The starting design was a nanobody directed against a glutaredoxin family protein from the Asgard group.

Target sequence: MHENLDFVKEDGEKNPCDIQVYALSTCGFCKRGLDFLRNNKITFRYIYVDQLKPDQRMKIKRDLRDKFEERLGFPFVVIDGGDKVLVGFTENKWKVAFLEA

Starting nanobody: QVQLQESGGGLVQAGGSLRLSCKASGITSSLLQVTWYRQAPGKERELVALIDFDGNTKTVDSVKGRFTISRDNVQNTVYLEMNNLKPEDTAVYYCNAIDLDDFEGYWGQGTQVTVSS

Co-folded model of the target and the binder:
Amino acid sequence: MHENLDFVKEDGEKNPCDIQVYALSTCGFCKRGLDFLRNNKITFRYIYVDQLKPDQRMKIKRDLRDKFEERLGFPFVVIDGGDKVLVGFTENKWKVAFLEA
Amino acid sequence: QVQLQESGGGLVQAGGSLRLSCKASGITSSLLQVTWYRQAPGKERELVALIDFDGNTKTVDSVKGRFTISRDNVQNTVYLEMNNLKPEDTAVYYCNAIDLDDFEGYWGQGTQVTVSS
């Protein structure tokens, strides 16, 4: 999703699914989510939405809100191109999603 | 346009309680997330608690069971209820709010909390 944007890729030992993290650079729980993926050696890619140009931020907001019918919150995780999403960092939910599948 | 003002800090004895307020002015119905941070002298600013748009809360382990975050959408205010305060809770407490419309982050000026033994 949003493949024209400069997502930062981090390679790990595990690649359970395609993981796109939409984060904000000022968001402490976003940092916890990214560190969870790093500490568990999971391959993922992320982008700091607040560091993008205003028109790109607005497009991401519309696309995430409209496509998934979920509450908008950060970190916002899109799994396998949109088959599943996680909104916010909850360690137990992320363990189930990425470690127990 | 959005402005945040913290209040409720002060000097309190260990074991005491304080309630911090973070009042948003300008735009209130568009706050996506509000997060409390704190910074002790010589330390990095650290996460304390978050409340999201739907009222879901998260707290860090060091204050879990002692601090509670809540929001009042009518008054456009987010609260941090701090109980059983300890000297290590001494810090400047900051609120950060994320605008729902453009994801811009806003910071308050901070409020000092001092816990004496």
């Amino acid at each position: 999703m949003h493949e024209n944007l400069d997502f930062v890729k981090e390679d790990g030992e595990k690649n359970p699914c395609d993981i796109q993290v939409y984060a904000l650079s000022t968001c402490g729980f976003c940092k916890r989510g990214l560190d969870f993926l790093r500490n568990n050696k999971i391959t993922f890619r992320y982008i700091y939405v607040d560091q993008l140009k205003p028109d790109q931020r607005m497009k991401i907001k519309r696309d995430l809100r409209d496509k998934f019918e979920e509450r908008l919150g950060f970190p916002f995780v899109v799994i396998d191109g949109g088959d599943k999403v996680l909104v916010g960092f909850t360690e137990n939910k992320w363990k189930v999603a990425f470690l127990e599948a | 346009q959005v402005q945040l003002q913290e209040s409720g800090g002060g000097l309190v004895q260990a074991g005491g309680s304080l309630r911090l307020s973070c009042k948003a002015s300008g735009i209130t119905s568009s706050l996506l997330q509000v997060t409390w941070y704190r910074q002790a002298p010589g330390k990095e600013r650290e996460l304390v608690a978050l409340i999201d748009f739907d009222g879901n809360t998260k707290t860090v382990d060091s204050v879990k069971g002692r601090f509670t975050i809540s929001r009042d959408n009518v008054q456009n205010t987010v609260y941090l209820e701090m109980n059983n305060l300890k000297p290590e809770d001494t810090a400047v407490y900051y609120c950060n709010a994320i605008d729902l419309d453009d994801f811009e982050g806003y910071w308050g000026q901070g409020t000092q909390v001092t816990v004496s033994s």

Residues are numbered sequentially along each chain, without an antibody scheme. All structures were modelled, and every gain or loss of binding was computed rather than measured.

The nanobody's CDR3 placed Phe103 among target Leu24, Val49, Lys61, Leu72 and Phe74, while its Asp101 and Glu104 formed salt bridges with target Lys61 and Arg57. CDR1 met target Phe74, CDR2 reached target Phe29, Arg71 and Thr90, and framework residues lay against target Gly28, Phe29 and Arg32. Each variant was built from, and compared with, the best design so far, the incumbent.

## Variant 1: Q33E and F53Y

Gln33 in CDR1 hydrogen-bonded to the backbone of target Phe74; Phe53 in CDR2 had no persistent contact. Predicted affinity rose sharply, and this variant became the incumbent. In a shifted pose, Glu33 packed against target Cys27 and Phe29 and hydrogen-bonded to the Gly28 and Phe29 backbone, while Tyr53 met target Arg71. A carboxylate plausibly suits the exposed amides at this helix start, although either replacement may have contributed.

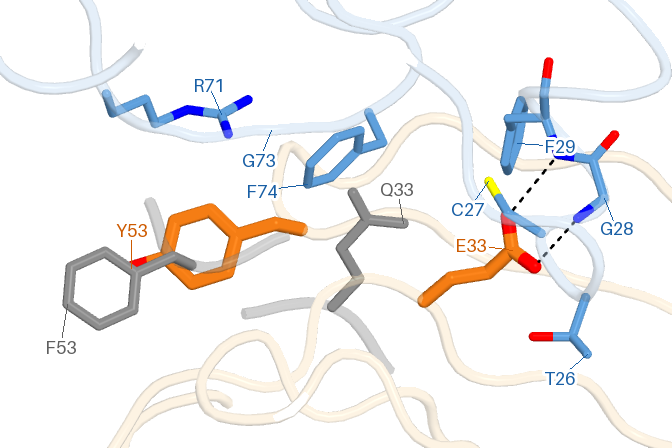
Q33E and F53Y near target Cys27, Gly28, Phe29 and Arg71, with old side chains gray, new ones orange and target residues blue. Here and below, any dashes link polar atoms that lie close in one sampled model; only those that persist from model to model count as bonds in the text.

## Variant 2: E33A and N56T

Glu33 held the target's Gly28–Phe29 backbone, and CDR2 Asn56 touched target Phe29 and Thr90. The pair was expected to hurt severely. No reliable pose emerged, perhaps because alanine cannot make the glutamate's hydrogen bonds.

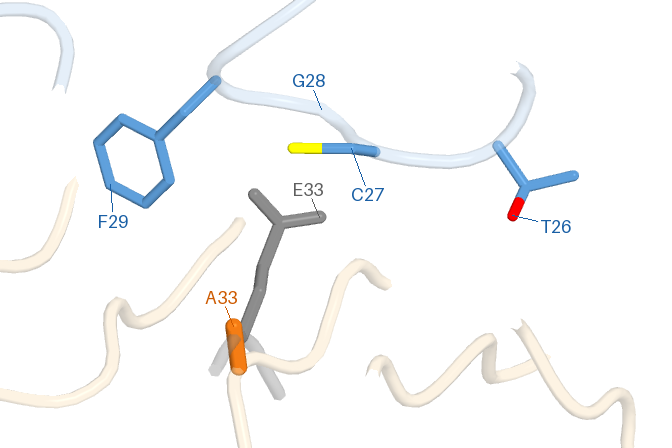
E33A beside target Cys27, Gly28 and Phe29.

## Variant 3: Y53E and F103I

Tyr53 rested on target Arg71, and Phe103 contacted target Leu24, Val49, Arg57, Lys61, Leu72 and Phe74. The variant scored far below the incumbent and could not be placed with confidence. Isoleucine may fill that largely hydrophobic pocket poorly, though a second ring was lost at position 53.

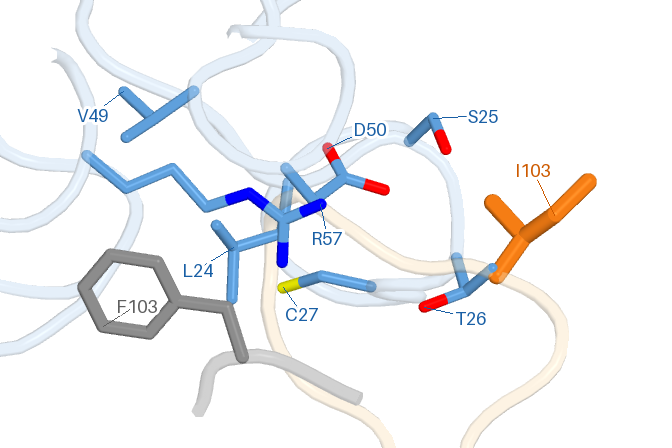
F103I superposed on the incumbent's pose, near target Leu24, Val49 and Arg57.

## Variant 4: I98V and F103I

Ile98 in CDR3 touched target Cys27, and Phe103 occupied its pocket. Predicted affinity fell steeply, with no dependable pose. The recurrence of F103I pointed to a need for the ring, without isolating it.

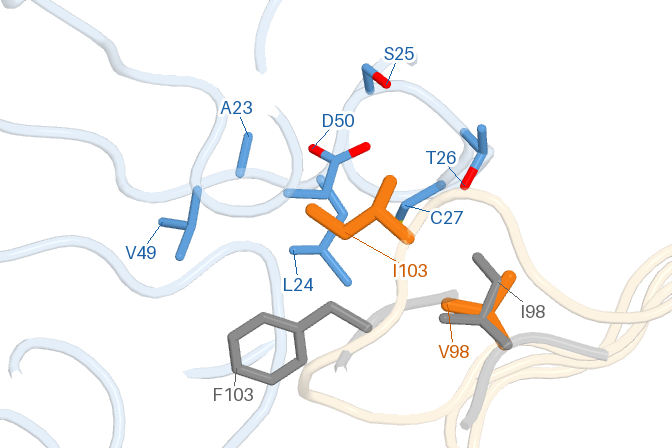
I98V and F103I superposed on the incumbent's pose, near target Leu24, Cys27 and Val49.

## Variant 5: L50V and K58N

In CDR2, Leu50 lay against target Gly28 and Phe29, and Lys58 against the like-charged target Arg32. The replacements were predicted to be harmless but no better, so the incumbent stayed. Val50 kept the Phe29 contact and Asn58 the Arg32 contact. Relief of repulsion may have offset the reduced packing.

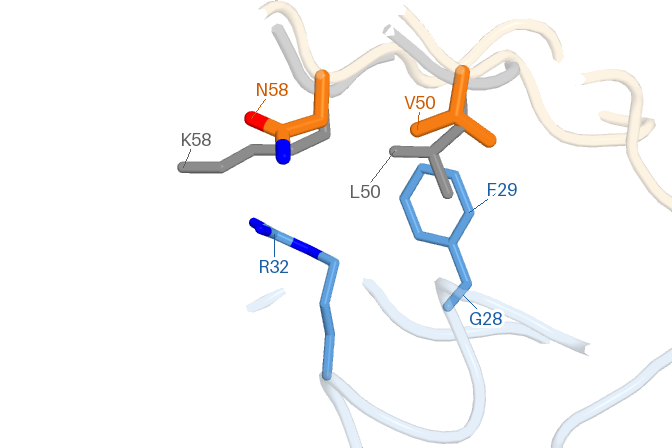
L50V and K58N beside target Gly28, Phe29 and Arg32.

## Variant 6: E33Q and L100Y

Glu33 bonded to the target's helix start, and CDR3 Leu100 packed against target Leu72 and Phe74. Predicted affinity decreased greatly. The pose shifted, Gln33 returned to the backbone of target Phe74, and Tyr100 met target Lys61 and Leu72. This reversion suggested that the charge at position 33 helped set the incumbent's orientation.

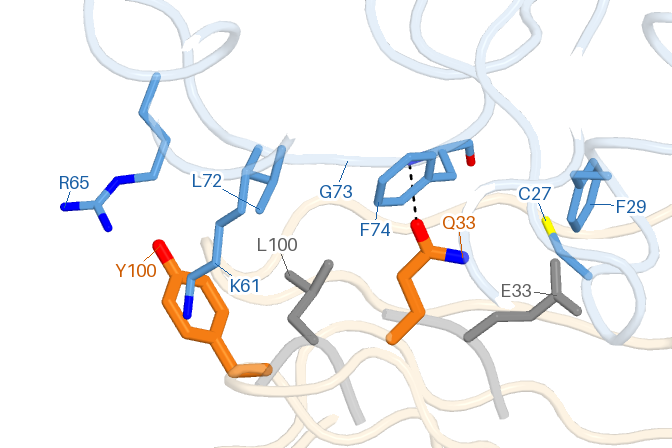
E33Q and L100Y near target Phe29, Lys61, Leu72 and Phe74.

## Variant 7: I98D and D102Q

Ile98 contacted target Cys27, and the backbone of CDR3 Asp102 hydrogen-bonded to target Arg57. The combination was predicted to be very harmful, and its pose was uncertain. Burying a carboxylate near Cys27 could be costly, as could removing one near Arg57.

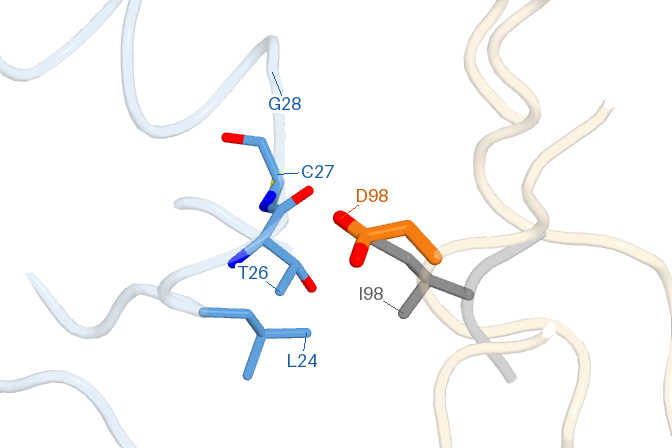
I98D superposed on the incumbent's pose, near target Leu24, Thr26 and Cys27.

## Variant 8: I98L and D102N

Here too, Ile98 started against target Cys27 and Asp102 against target Arg57. The variant scored below the incumbent. Leu98 touched target Thr26 and Cys27, but Asn102 made no lasting contact and binder Leu32 left target Phe74. These conservative replacements may have repositioned the loops.

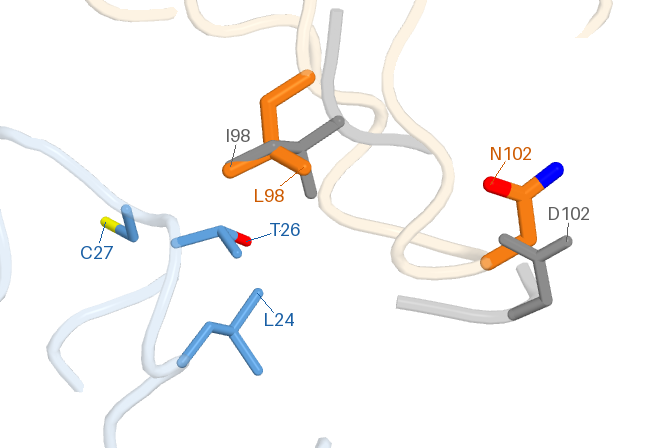
I98L and D102N near target Leu24, Thr26 and Cys27.

## Variant 9: L50A and L100W

Leu50 covered target Gly28 and Phe29, and Leu100 covered target Leu72 and Phe74. Together the replacements were expected to hurt. Ala50 retained only Phe29, while Trp100 reached target Lys61 and Leu72 but not Phe74. Neither the smaller nor the larger side chain appeared to reproduce leucine's fit.

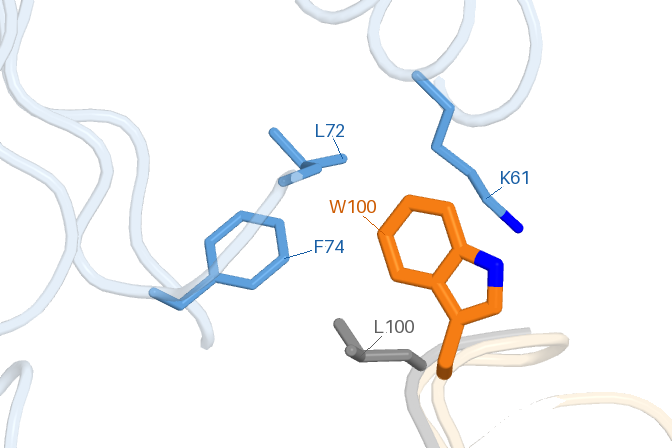
L100W beside target Lys61, Leu72 and Phe74.

## Variant 10: L32F and N56Q

Leu32 in CDR1 packed against target Gly73 and Phe74, and Asn56 against target Phe29 and Thr90. A large fall in predicted affinity followed. Neither new residue held a contact, and in the altered pose Glu33 lost its bonds to the target backbone. The bulkier side chains may have displaced the nanobody.

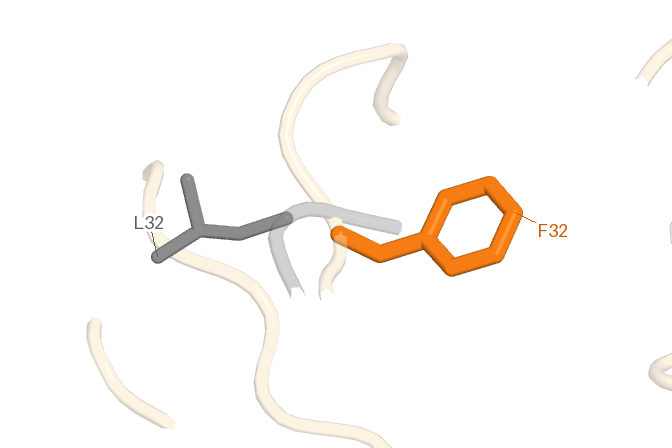
L32F with the old binder superposed on the new pose, and no target residue close enough to draw.

## Variant 11: E33D and E104A

Glu33 bonded to target Gly28 and Phe29, and Glu104 paired with target Arg57. This variant scored well below the incumbent. Asp33 merely grazed the target, and Ala104 lost contact. Aspartate was probably too short despite its charge, but the missing salt bridge could also account for the drop.

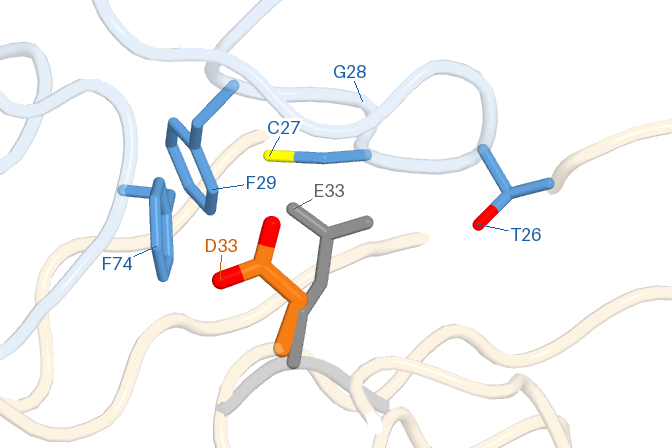
E33D near target Cys27, Gly28, Phe29 and Phe74.

## Variant 12: N56I and I98Q

Asn56 touched target Phe29 and Thr90, and Ile98 touched target Cys27. Predicted affinity was essentially unchanged, and neither replacement was kept. Ile56 preserved both contacts, while Gln98 stayed against Cys27 and added hydrogen bonds to target Thr26. Both positions apparently tolerated a change of polarity when packing survived.

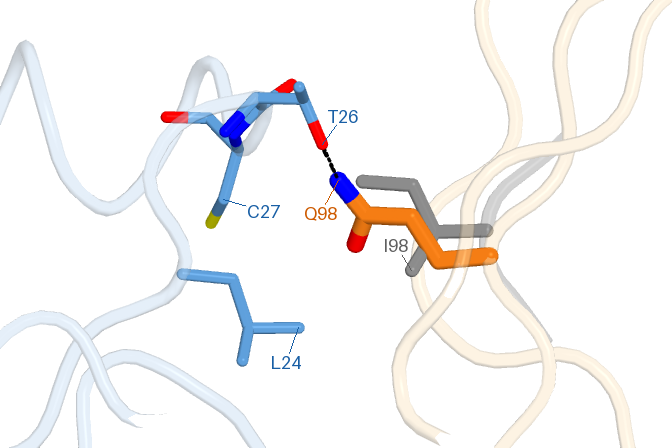
I98Q beside target Leu24, Thr26 and Cys27.

## Variant 13: Y53T and D102K

Tyr53 lay on target Arg71, and Asp102 bonded through its backbone to target Arg57. The pair was predicted to be strongly harmful. The pose moved, leaving Thr53 and Lys102 with only marginal contacts. Lysine may have been repelled by Arg57, and threonine lacks the reach of tyrosine.

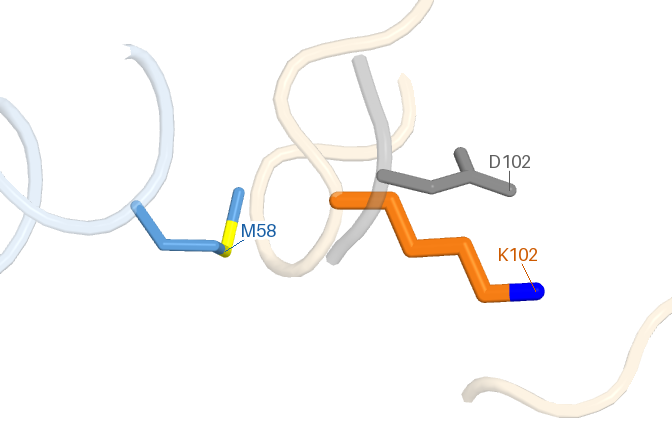
D102K near target Met58.

## Variant 14: L50N and N56S

Leu50 and Asn56 both packed against target Phe29, and touched target Gly28 and Thr90, respectively. Predicted affinity dropped markedly. Asn50 kept Phe29 and gained a hydrogen bond to target Arg32, but Ser56 scarcely reached Phe29. Lost packing at position 56 may have outweighed the new bond.

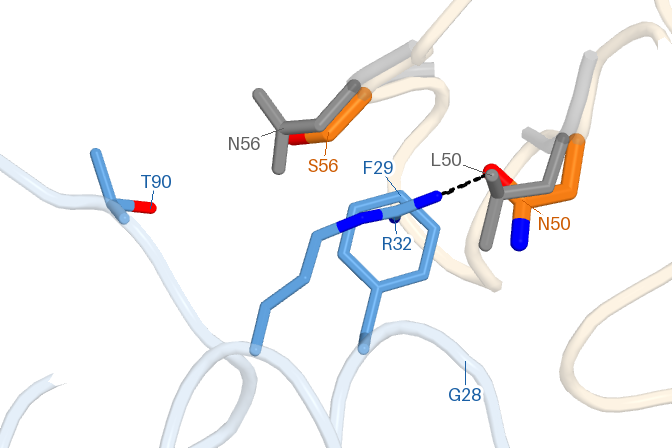
L50N and N56S near target Gly28, Phe29, Arg32 and Thr90.

## Variant 15: E33L and N56W

Glu33 engaged the target's helix start, and Asn56 sat against target Phe29 and Thr90. These replacements were expected to hurt badly and gave no credible pose. Leucine cannot accept hydrogen bonds through its side chain, and tryptophan may have been too large.

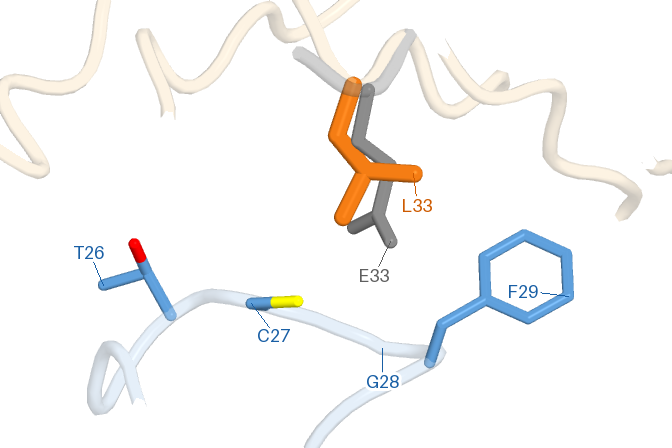
E33L superposed on the incumbent's pose, near target Cys27, Gly28 and Phe29.

## Variant 16: D54Q and K58Q

Asp54 in CDR2 formed a salt bridge with target Arg71, and Lys58 adjoined target Arg32. The variant scored about level with the incumbent, which was retained. Gln54 lost the bridge, whereas Gln58 packed against target Phe29 and Arg32 and hydrogen-bonded to the latter. Loss and gain may have cancelled.

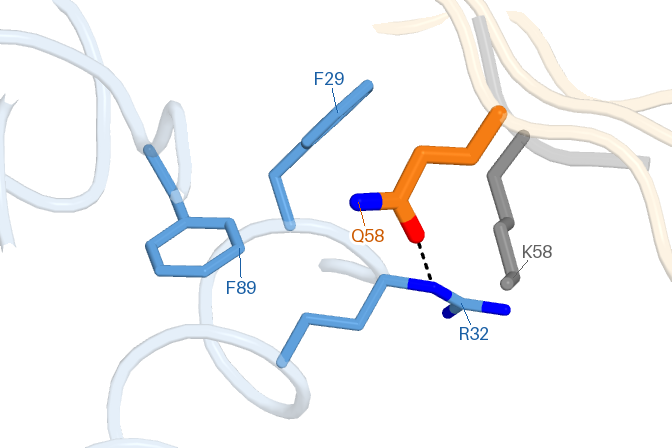
K58Q beside target Phe29, Arg32 and Phe89.

## Variant 17: L50Q and L100Q

Leu50 contacted target Gly28 and Phe29, and Leu100 contacted target Leu72 and Phe74. Predicted affinity increased, and this variant became the incumbent. Gln50 stayed against Phe29 and hydrogen-bonded to target Arg32. Gln100 bonded to the backbone of target Leu72 and, through its own backbone, to target Lys61. Glutamine seemingly combined sufficient reach with useful polarity, though the two contributions were not separated.

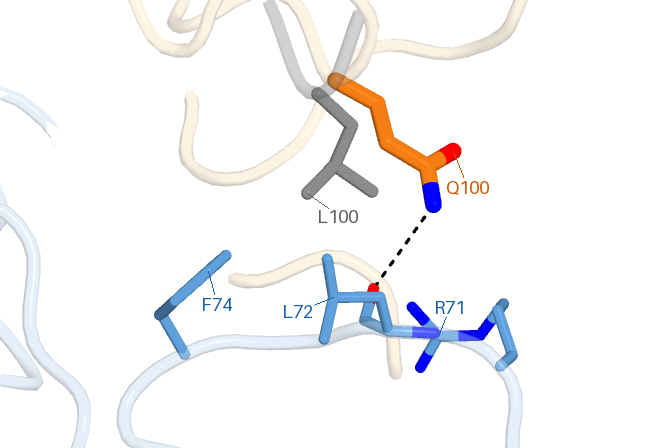
L100Q near target Arg71, Leu72 and Phe74.

## Variant 18: E33H and I51V

Glu33 still bonded to target Gly28 and Phe29, while CDR2 Ile51 only brushed Phe29. The variant scored far below the new incumbent. The pose shifted, His33 lay against target Phe74, Val51 made no persistent contact, and Gln50 lost its bond to target Arg32. Removing the carboxylate was the likelier cause.

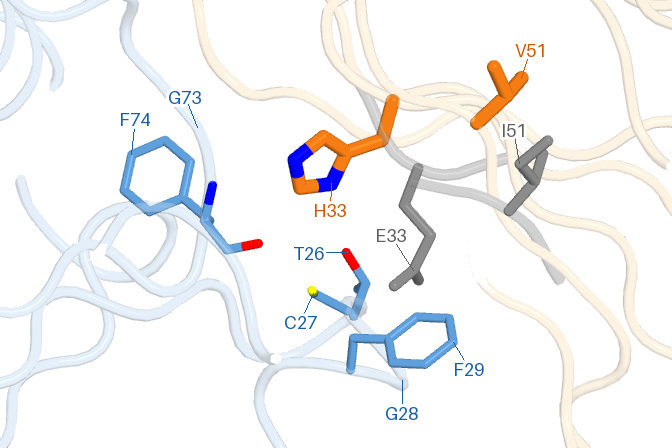
E33H and I51V near target Cys27, Gly28, Phe29 and Phe74.

## Variant 19: I51L and F103K

Ile51 lay at the edge of target Phe29, and Phe103 filled the pocket between target Leu24 and Phe74. Predicted affinity fell heavily, and no pose could be trusted. Lysine would probably be unfavorable among hydrophobic residues flanked by target Arg57 and Lys61.

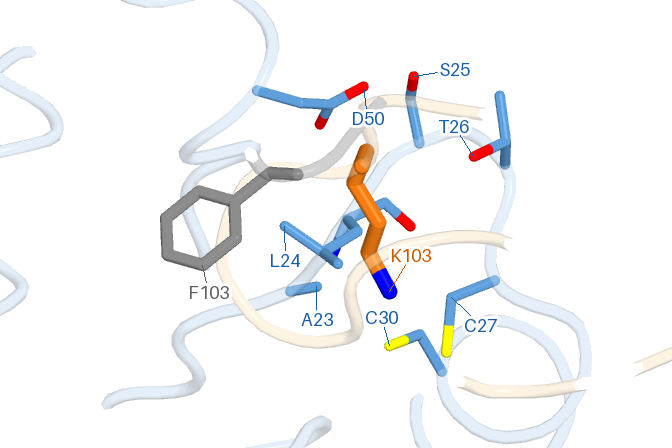
F103K superposed on the incumbent's pose, near target Leu24, Cys27 and Asp50.

## Final design and target preferences

Variant 17 was the best overall, carrying Q33E, L50Q, F53Y and L100Q. Its interface was modelled with confidence, and its predicted affinity was far above that of the start.

Final nanobody: QVQLQESGGGLVQAGGSLRLSCKASGITSSLLEVTWYRQAPGKERELVAQIDYDGNTKTVDSVKGRFTISRDNVQNTVYLEMNNLKPEDTAVYYCNAIDQDDFEGYWGQGTQVTVSS

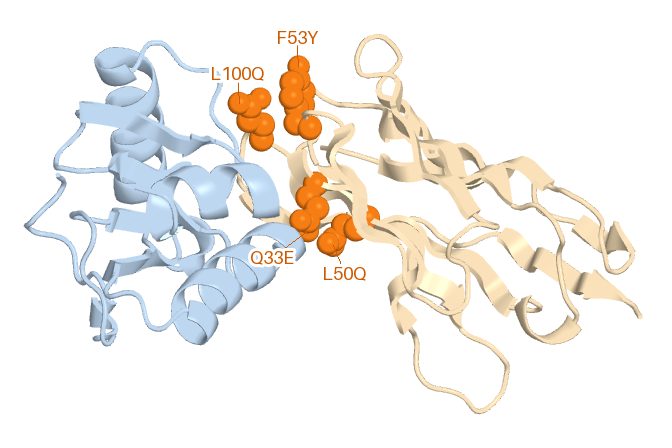
The final complex, with the target pale blue, the binder pale orange and side chains differing from the start as orange spheres.

Because replacements came in pairs, preferences at single positions remain inferences. The predictions most consistently favored glutamate at binder position 33, reaching the target's Gly28–Phe29 backbone, and phenylalanine at 103, filling the pocket around target Leu24, Val49, Leu72 and Phe74. Every variant that removed either fared much worse.

Around these anchors, the models favored glutamines at binder positions 50 and 100, bonding to target Arg32 and Leu72, Tyr53 against target Arg71, and acidic residues at 101, 102 and 104 near target Lys61 and Arg57. Binder positions 54, 56, 58 and 98 accepted some alternatives, though position 56 appeared to need continued packing against target Phe29 and Thr90. The predictions argued against aromatic bulk at binder positions 32, 56 and 100, aspartate at 33 or 98, and lysine at 102 or 103, where the target is already positively charged.